# Shaping a minibinder for a heme NO-binding domain

A histidine at the very start of the target's chain marks this binding site, which also takes in several helices and nearby loops. The target is a heme NO-binding domain-containing protein from Cystobacterineae, and the binder is a 64-residue miniprotein with two helices. All structures and binding outcomes here are predicted, not measured.

Target sequence: MHGVIFHVLRNHAQALLGPRGWESVQDAAGLPRRVYLAFKDYPDAEVCALVDAMAKLTGRQRHRVLEELGERLGPSLLRTYGVLVEPNWTVLDMVEHMERLSEQVRRDGPRRPPGVVCQRVRRDMVRVSYCSPRKLCGLGIGTIRGLAQHLGQDVVVREHRCMHQGAPTCELEVSQRS

Starting binder: SLPGETDLERQLRILFDRFMRAYERRLDRLDRSGALGPFTPAKRRRLERAGLARNLVSVWERIF

In silico complex, binder last:
């Protein structure tokens, strides 16, 4: 897991549980009070344990914790990488462009299967297929919703199939009403 | 840190800045060697955007 995700977790833990919320989440997860480095990878199991601990301490469902983490991640990625975004883009344009960038990088480097595939089906709808052993569809849904909230756009995300329910992929419809 | 910047945004900016400095040094080496051919300001900007896009894709794929 990319080390930056632990900074999303820390930021969210502090928002929900106060200045010592991160240490409380780490303790409840049975993990050391580690300082995570953005340049390193860490075991996926640490993310799972921290998410589960946060859900327990806050009384939230695990899936909702992931959506809330995505709602923080989305705007922060946009603020950092905003130079890559055209001023007139909708959230649907951003989702579609992100998949196109991923495809281009895959074509120029070692071949690997795509974890996220996206298809623009109408001006106001994008379909997203997500397949990963991490099963982080909640984080993806939250990322899209966070971008929409940040930009003041009325976007609805619906998950019609989910790997957590035994499907081979998560299937999302992302539609814009405004 | 920048005004109003969250801890997450600061970490993303540090990651971004580290990557871009290393990438710019690589472009300078390739330019000096002649490997990139005529190296105009427009071509440099295009290659910098491509490198930045690769960095974003790396972050994205290492999360999802």
């Amino acid at each position: 897991m990319h080390g930056v995700i632990f900074h999303v977790l820390r930021n969210h833990a502090q928002a929900l549980l106060g200045p010592r919320g991160w240490e409380s989440v780490q303790d409840a997860a049975g993990l050391p009070r580690r300082v995570y480095l953005a340049f390193k990878d860490y075991p996926d199991a640490e993310v799972c344990a921290l998410v589960d601990a946060m859900a327990k301490l806050t009384g939230r469902q695990r899936h909702r914790v992931l959506e809330e983490l995505g709602e923080r991640l989305g705007p922060s990625l946009l603020r950092t990488y905003g130079v890559l975004v055209e001023p007139n883009w909708t959230v649907l344009d951003m989702v579609e462009h992100m998949e196109r960038l991923s495809e281009q990088v895959r074509r120029d480097g070692p071949r690997r299967p795509p974890g996220v595939v996206c298809q623009r089906v109408r001006r106001d709808m994008v379909r997203v297929s997500y397949c990963s052993p991490r099963k982080l569809c909640g984080l993806g849904i939250g990322t899209i919703r966070g971008l929409a909230q940040h930009l003041g756009q009325d976007v609805v995300v619906r998950e019609h199939r989910c790997m957590h329910q035994g499907a081979p992929t998560c299937e999302l419809e992302v539609s814009q009403r405004s | 840190s920048l005004p109003g910047e969250t801890d997450l945004e600061r970490q993303l900016r540090i990651l971004f800045d580290r990557f871009m400095r290393a990438y710019e040094r690589r472009l300078d080496r390739l330019d000096r060697s002649g490997a990139l051919g005529p190296f105009t300001p427009a071509k440099r900007r295009r290659l910098e955007r491509a490198g930045l896009a690769r960095n974003l894709v790396s972050v994205w794929e290492r999360i999802f």

Each variant is made from, and compared with, the working design, meaning the best one so far. Replacements are always in the binder.

## Variant 1

Pro3 makes a backbone hydrogen bond to target Arg79. Phe64 rests against target Tyr130, Leu139 and Gly140, with backbone hydrogen bonds to Tyr130 and Ser132. Is predicted binding lower or higher after Pro3 to Thr and Phe64 to Trp?

Result: Much lower. Thr3 has no steady contact, and Trp64 reaches target Val116 but loses the Ser132 bond. The larger ring may displace the binder's tail, though either replacement could be responsible.

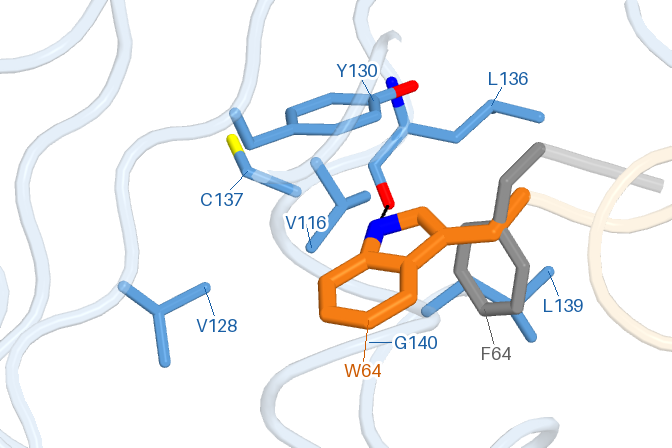
Phe64 to Trp, with the old side chain gray, the new one orange and target residues, including Val116, Tyr130 and Gly140, blue. Each close-up shows one of several predicted models, with close polar atoms joined by dashes; some don't hold up in repeat predictions, and the text doesn't count them.

## Variant 2

Next to Phe64, Ile63 touches target Val4 and bonds through its backbone to Arg134. Is binding expected to get worse or better with Ile63 to Thr and Phe64 to Leu?

Result: Far worse, most likely. Thr63 trades both contacts for target Ile5, while Leu64 keeps its backbone bonds. A small polar residue at 63 may suit these greasy surroundings poorly.

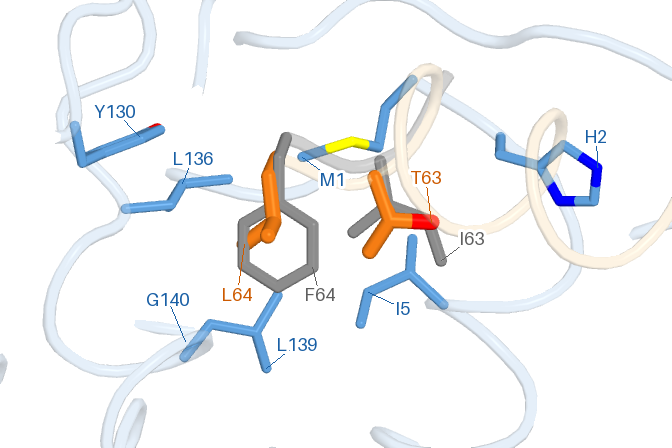
Ile63 to Thr and Phe64 to Leu, near target Ile5, Tyr130 and Leu139.

## Variant 3

Glu61 forms a salt bridge with target Arg106. Is modelled complex formation favoured or disfavoured by Glu61 to Asn with Phe64 to Leu?

Result: Disfavoured. Asn61 only grazes target Ser102, Arg112 and Arg134, while Leu64 again holds its backbone bonds. Giving up the salt bridge with no firm contact in its place is a plausible cost.

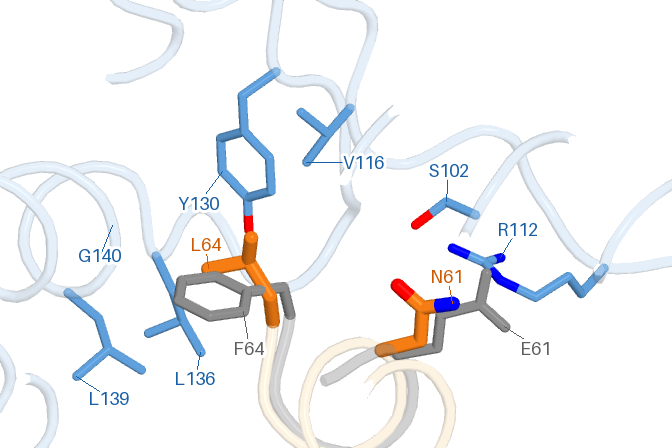
Glu61 to Asn and Phe64 to Leu, near target Ser102, Arg112 and Tyr130.

## Variant 4

Leu8 lies against target His7, Val8 and Ser76, and Leu15 against target Ala38 and Phe39. How would Leu8 to Val and Leu15 to Asp change engagement with the target?

Result: They strengthen predicted engagement, and this becomes the working design. The binder's Val8 keeps the same partners. Asp15 leaves target Phe39 but hydrogen-bonds to His2. A carboxylate suits a histidine neighbour and may explain the gain, although the valine could contribute.

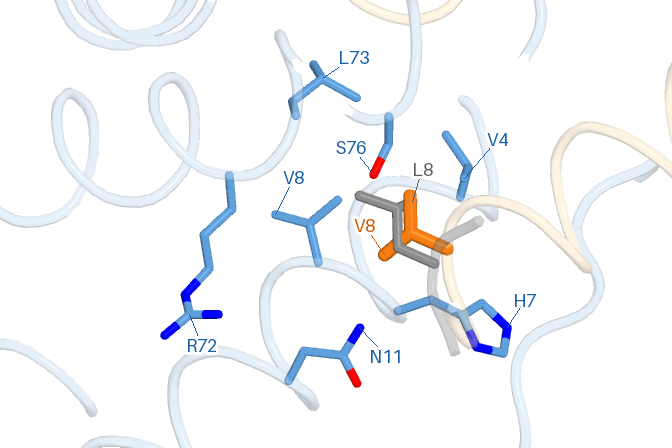
Leu8 to Val, beside target His7, Val8 and Ser76.

## Variant 5

The binder's Val8 touches target His7, Val8 and Ser76, while Glu9 hydrogen-bonds to target Ser76 and pairs with Arg79. Is the variant with Val8 to Tyr and Glu9 to Tyr predicted to be the better binder?

Result: No, predicted worse. Tyr8 adds target Asn11 and Arg72, but Tyr9 keeps neither the hydrogen bond nor the salt bridge. Two bulky rings may fit this surface awkwardly, despite the added contacts.

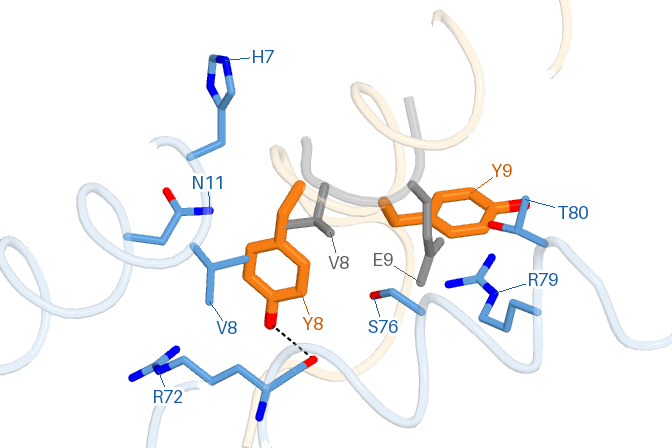
Val8 to Tyr and Glu9 to Tyr, near target Arg72, Ser76 and Arg79.

## Variant 6

Thr6 only brushes target Ser76 and Arg79, whereas Asn55 sits against target Tyr81 and hydrogen-bonds to it. Do Thr6 to Leu and Asn55 to Val improve recognition of the target?

Result: No, predicted recognition worsens. Leu6 finds no lasting partner, and Val55 touches Tyr81 without bonding to it. That missing bond is a likely cause, though Glu9 also loses its bond to target Ser76.

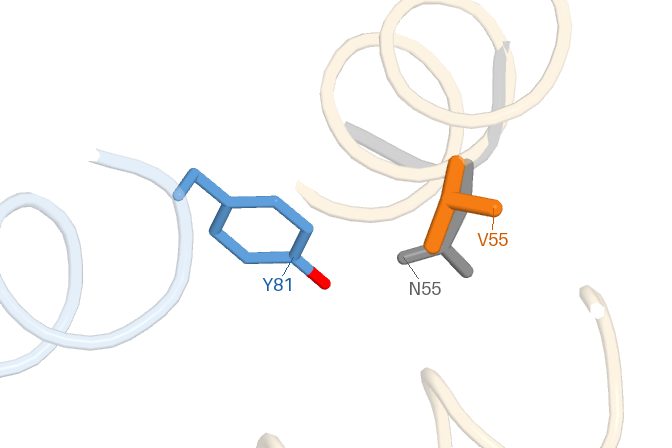
Asn55 to Val, beside target Tyr81.

## Variant 7

Glu61 now hydrogen-bonds to target Ser102, pairs with Arg112 and makes a backbone bond to Arg134. Phe64 lies on target Leu139 and Gly140. Is computed binding lower or higher after Glu61 to Asp and Phe64 to Leu?

Result: Neither; essentially the same, so the working design stays. Asp61 keeps the Arg112 and Arg134 links, and Leu64 nestles among target Tyr130, Leu136, Leu139 and Gly140. Leucine thus seems acceptable, which points to its companion replacements in variants 2 and 3.

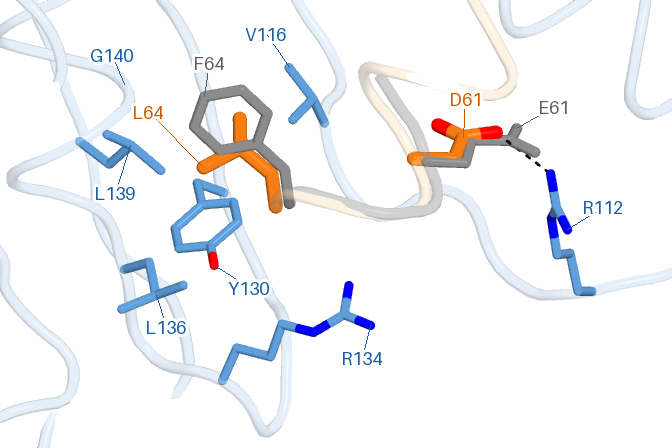
Glu61 to Asp and Phe64 to Leu, near target Arg112, Tyr130 and Arg134.

## Variant 8

Gln11 touches target His7 and Ala38. Arg49 bonds to the backbone of target Val83 and leans on Leu84. Is binding expected to get worse or better with Gln11 to Ser and Arg49 to Val?

Result: Most likely neither. Ser11 hydrogen-bonds to target His7 as the binder's Asp7 stops doing so, and Val49 hardly reaches Leu84. One bond may stand in for the other, and the Arg49 contacts appear dispensable.

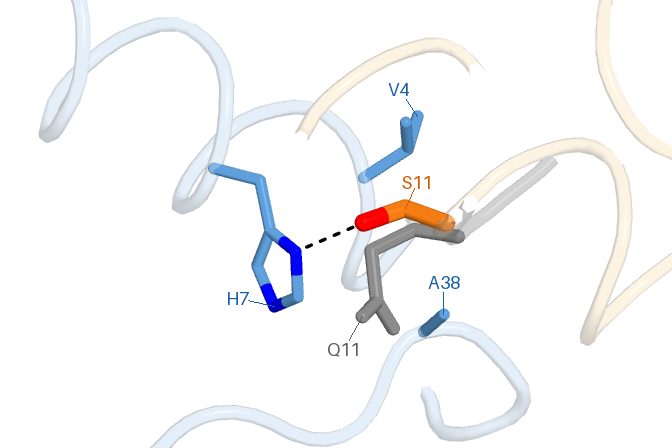
Gln11 to Ser, near target Val4, His7 and Ala38.

## Variant 9

Glu24 has no steady target contact, while Trp60 presses on target Met98 and Val116. Is modelled complex formation favoured or disfavoured by Glu24 to Arg and Trp60 to Val?

Result: Favoured, and both replacements join the working design. Val60 keeps only Met98, and Ile63 gains target Val4 and Leu73. Less bulk may let the helix end settle more snugly. Arg24 stays out of contact, but an indirect effect of its charge remains possible.

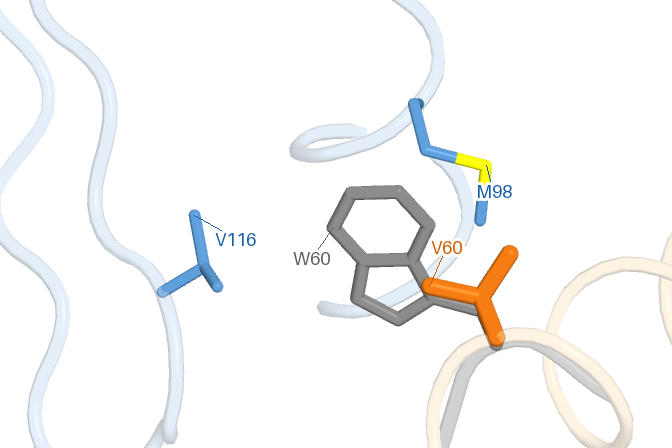
Trp60 to Val, near target Met98 and Val116.

## Variant 10

Glu9 bonds to target Ser76 and Arg79, and Gln11 rests on target His7 and Ala38. How would Glu9 to Val and Gln11 to Arg change engagement?

Result: They leave predicted engagement about unchanged. Val9 keeps only the packing, and Arg11 bonds to His7 but approaches the like-charged target Arg10. New contacts from the binder's first few residues to target Asn11 and Arg72 may offset the losses.

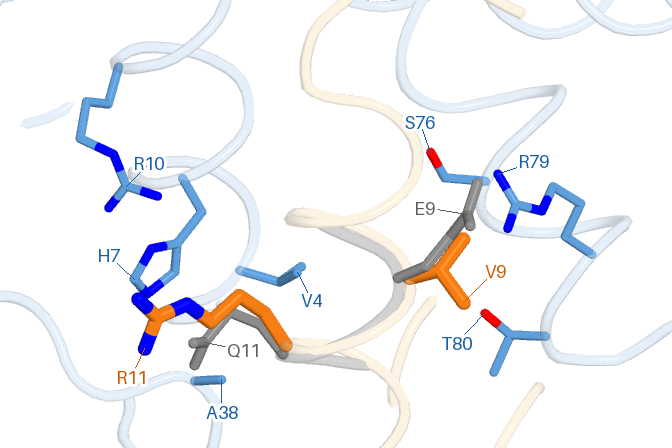
Glu9 to Val and Gln11 to Arg, near target His7, Arg10, Ser76 and Arg79.

## Variant 11

Arg54 forms a salt bridge with target Asp108, and Glu61 now holds only its backbone bond to target Arg134. Is the variant with Arg54 to Met and Glu61 to Arg predicted to be the better binder?

Result: No, predicted comparable. Met54 loses the bridge. Arg61 keeps the Arg134 bond, lies along target Val105, Arg106 and Pro113, and bonds to the Ser102 backbone. Gain and loss may cancel, and position 61 apparently need not be acidic.

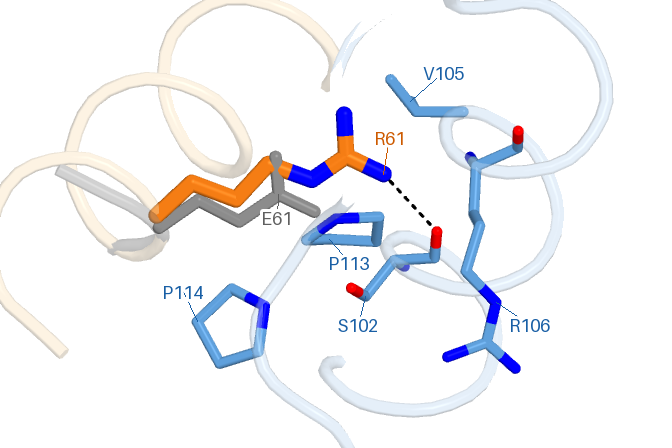
Glu61 to Arg, near target Ser102, Val105, Arg106 and Pro113.

## Variant 12

Leu52 touches target Tyr81 and Leu84, and Phe64 now touches target Leu73, Leu139 and Gly140. Do Leu52 to Phe and Phe64 to Thr improve recognition?

Result: No; predicted recognition is essentially unaffected. Phe52 shifts to target Val83 and Leu84. Thr64 sheds the packing but keeps the backbone bonds to target Tyr130 and Ser132. Those bonds may matter more than the ring, unless Phe52 compensates.

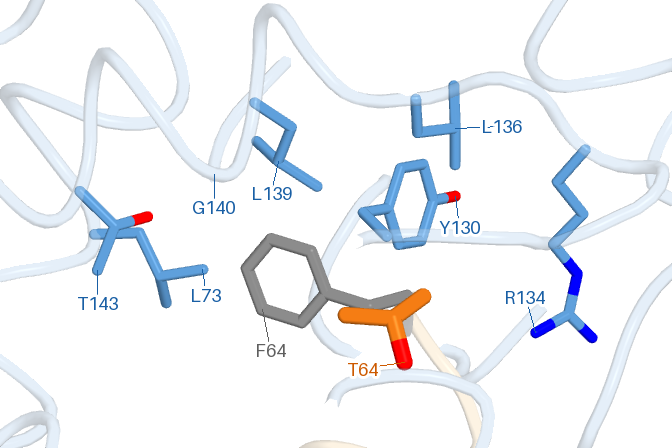
Phe64 to Thr, near target Leu73, Tyr130 and Leu139.

## Variant 13

Leu56 sits among target Tyr81, Leu84 and Met98. Arg62 lies on target His2, bonds to it backbone to backbone, and pairs with Asp41. Is predicted binding lower or higher after Leu56 to Lys and Arg62 to Val?

Result: Much lower. The binder cannot be placed reliably, so no new contacts can be read. Putting a charge in a hydrophobic patch and removing a salt bridge are both plausible causes.

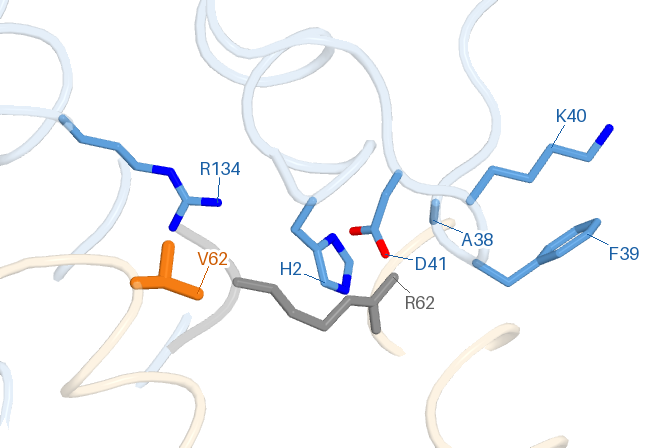
Arg62 to Val, with the variant overlaid on the working design's pose, near target His2 and Asp41.

## Variant 14

Arg49 contacts target Val83 and Leu84, and Phe64 fits against target Leu73, Leu139 and Gly140. Is binding expected to get worse or better with Arg49 to Phe and Phe64 to Leu?

Result: Most likely neither. Phe49 covers the same two residues without a hydrogen bond, and Leu64 keeps Leu139 and both backbone bonds. Nonpolar contact seems an adequate substitute at 49.

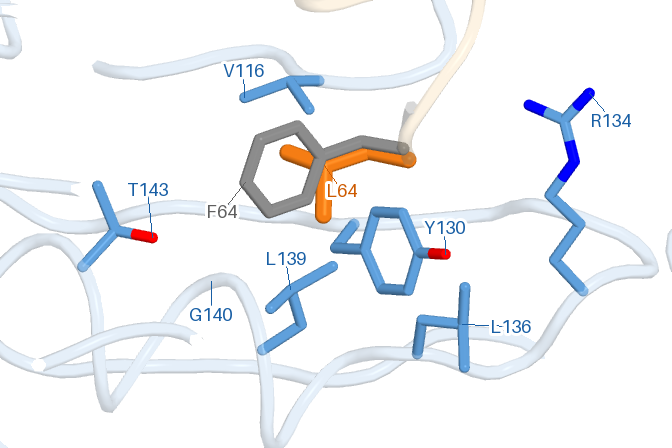
Phe64 to Leu, near target Tyr130, Leu139 and Gly140.

## Variant 15

Arg13 just grazes target Thr80, while Phe64 anchors the tail by its backbone to target Tyr130 and Ser132. Is modelled complex formation favoured or disfavoured by Arg13 to Leu and Phe64 to His?

Result: Strongly disfavoured. Leu13 remains peripheral, but His64 loses both backbone bonds and all firm packing. Since threonine is tolerated there, failure to seat the tail is a likelier explanation than polarity alone, though Leu13 may contribute.

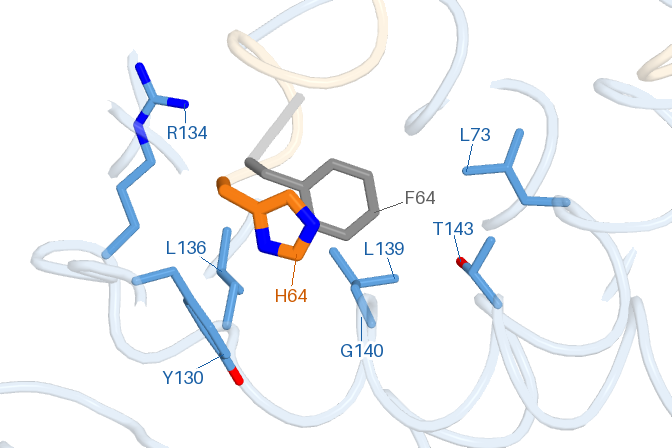
Phe64 to His, near target Tyr130, Arg134 and Leu139.

## Variant 16

Gln11 touches target His7 and Ala38, and Arg62 links target His2 and Asp41. How would Gln11 to Leu and Arg62 to His change engagement?

Result: They weaken predicted engagement. Leu11 keeps both neighbours, while His62 holds His2 but loses the Asp41 salt bridge. Histidine is shorter and mostly neutral, so it is the likelier cause, especially as position 11 accepts other replacements.

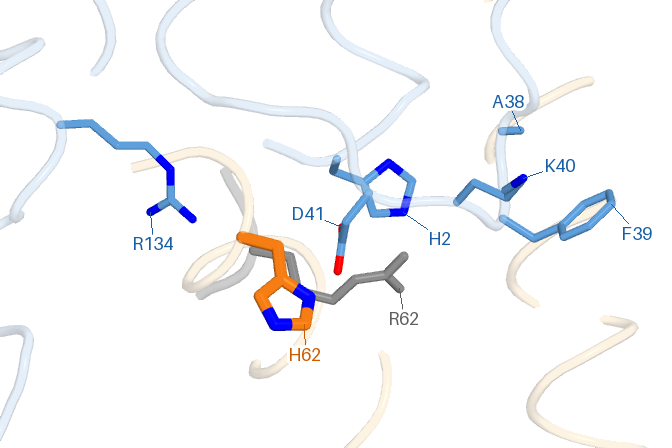
Arg62 to His, near target His2 and Asp41.

## Variant 17

Leu12 is tucked among target Val4, Ser76, Leu77 and Thr80, and the Glu61 backbone bonds to target Arg134. Do Leu12 to Asn and Glu61 to Trp improve recognition?

Result: No, predicted recognition worsens. Asn12 hydrogen-bonds to Ser76 but gives up the packing, and nearby Asp7 and Glu9 lose hydrogen bonds to the target. Trp61 adds target Ser102, Val105, Pro113 and Pro114. Loosening the first helix probably outweighs anything the tryptophan offers.

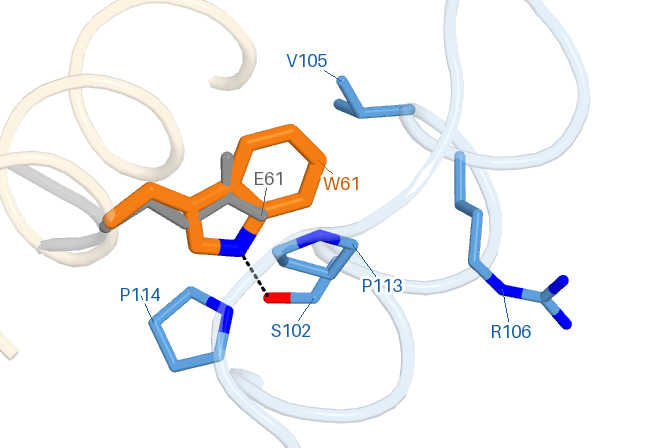
Glu61 to Trp, near target Ser102, Val105, Pro113 and Pro114.

## The final design

The best design overall is variant 9, predicted to bind far better than the start. It carries Leu8 to Val, Leu15 to Asp, Glu24 to Arg and Trp60 to Val.

Final sequence: SLPGETDVERQLRIDFDRFMRAYRRRLDRLDRSGALGPFTPAKRRRLERAGLARNLVSVVERIF

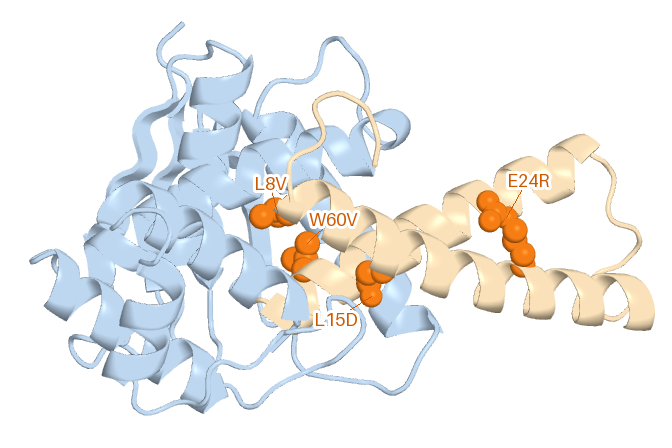
The final complex, with the target pale blue, the binder pale orange and side chains that differ from the start as orange spheres.

## What this target wants from a binder

Because replacements come in pairs, preferences at single positions are inferences. On the binder's first helix, the predictions favour a compact nonpolar residue at 8, leucine at 12 against target Val4 and Leu77, and aspartate at 15 to bond with target His2. They disfavour a polar residue at 12 and paired tyrosines at 8 and 9.

On the second helix, they favour a hydrogen-bonding side chain at 55 for target Tyr81, a hydrophobic one at 56 for target Leu84 and Met98, and a small one such as valine at 60. Arginine at 62, reaching target Asp41, and isoleucine at 63 complete the preferred set. Positions 11 and 49 appear permissive, and 61 accepts either charge.

At the tail, the predictions favour a residue 64 that preserves the backbone bonds to target Tyr130 and Ser132, as phenylalanine, leucine and threonine do. The largest predicted losses come in variants with tryptophan or histidine at 64, threonine at 63, or lysine at 56 together with valine at 62, so these are the first choices to avoid.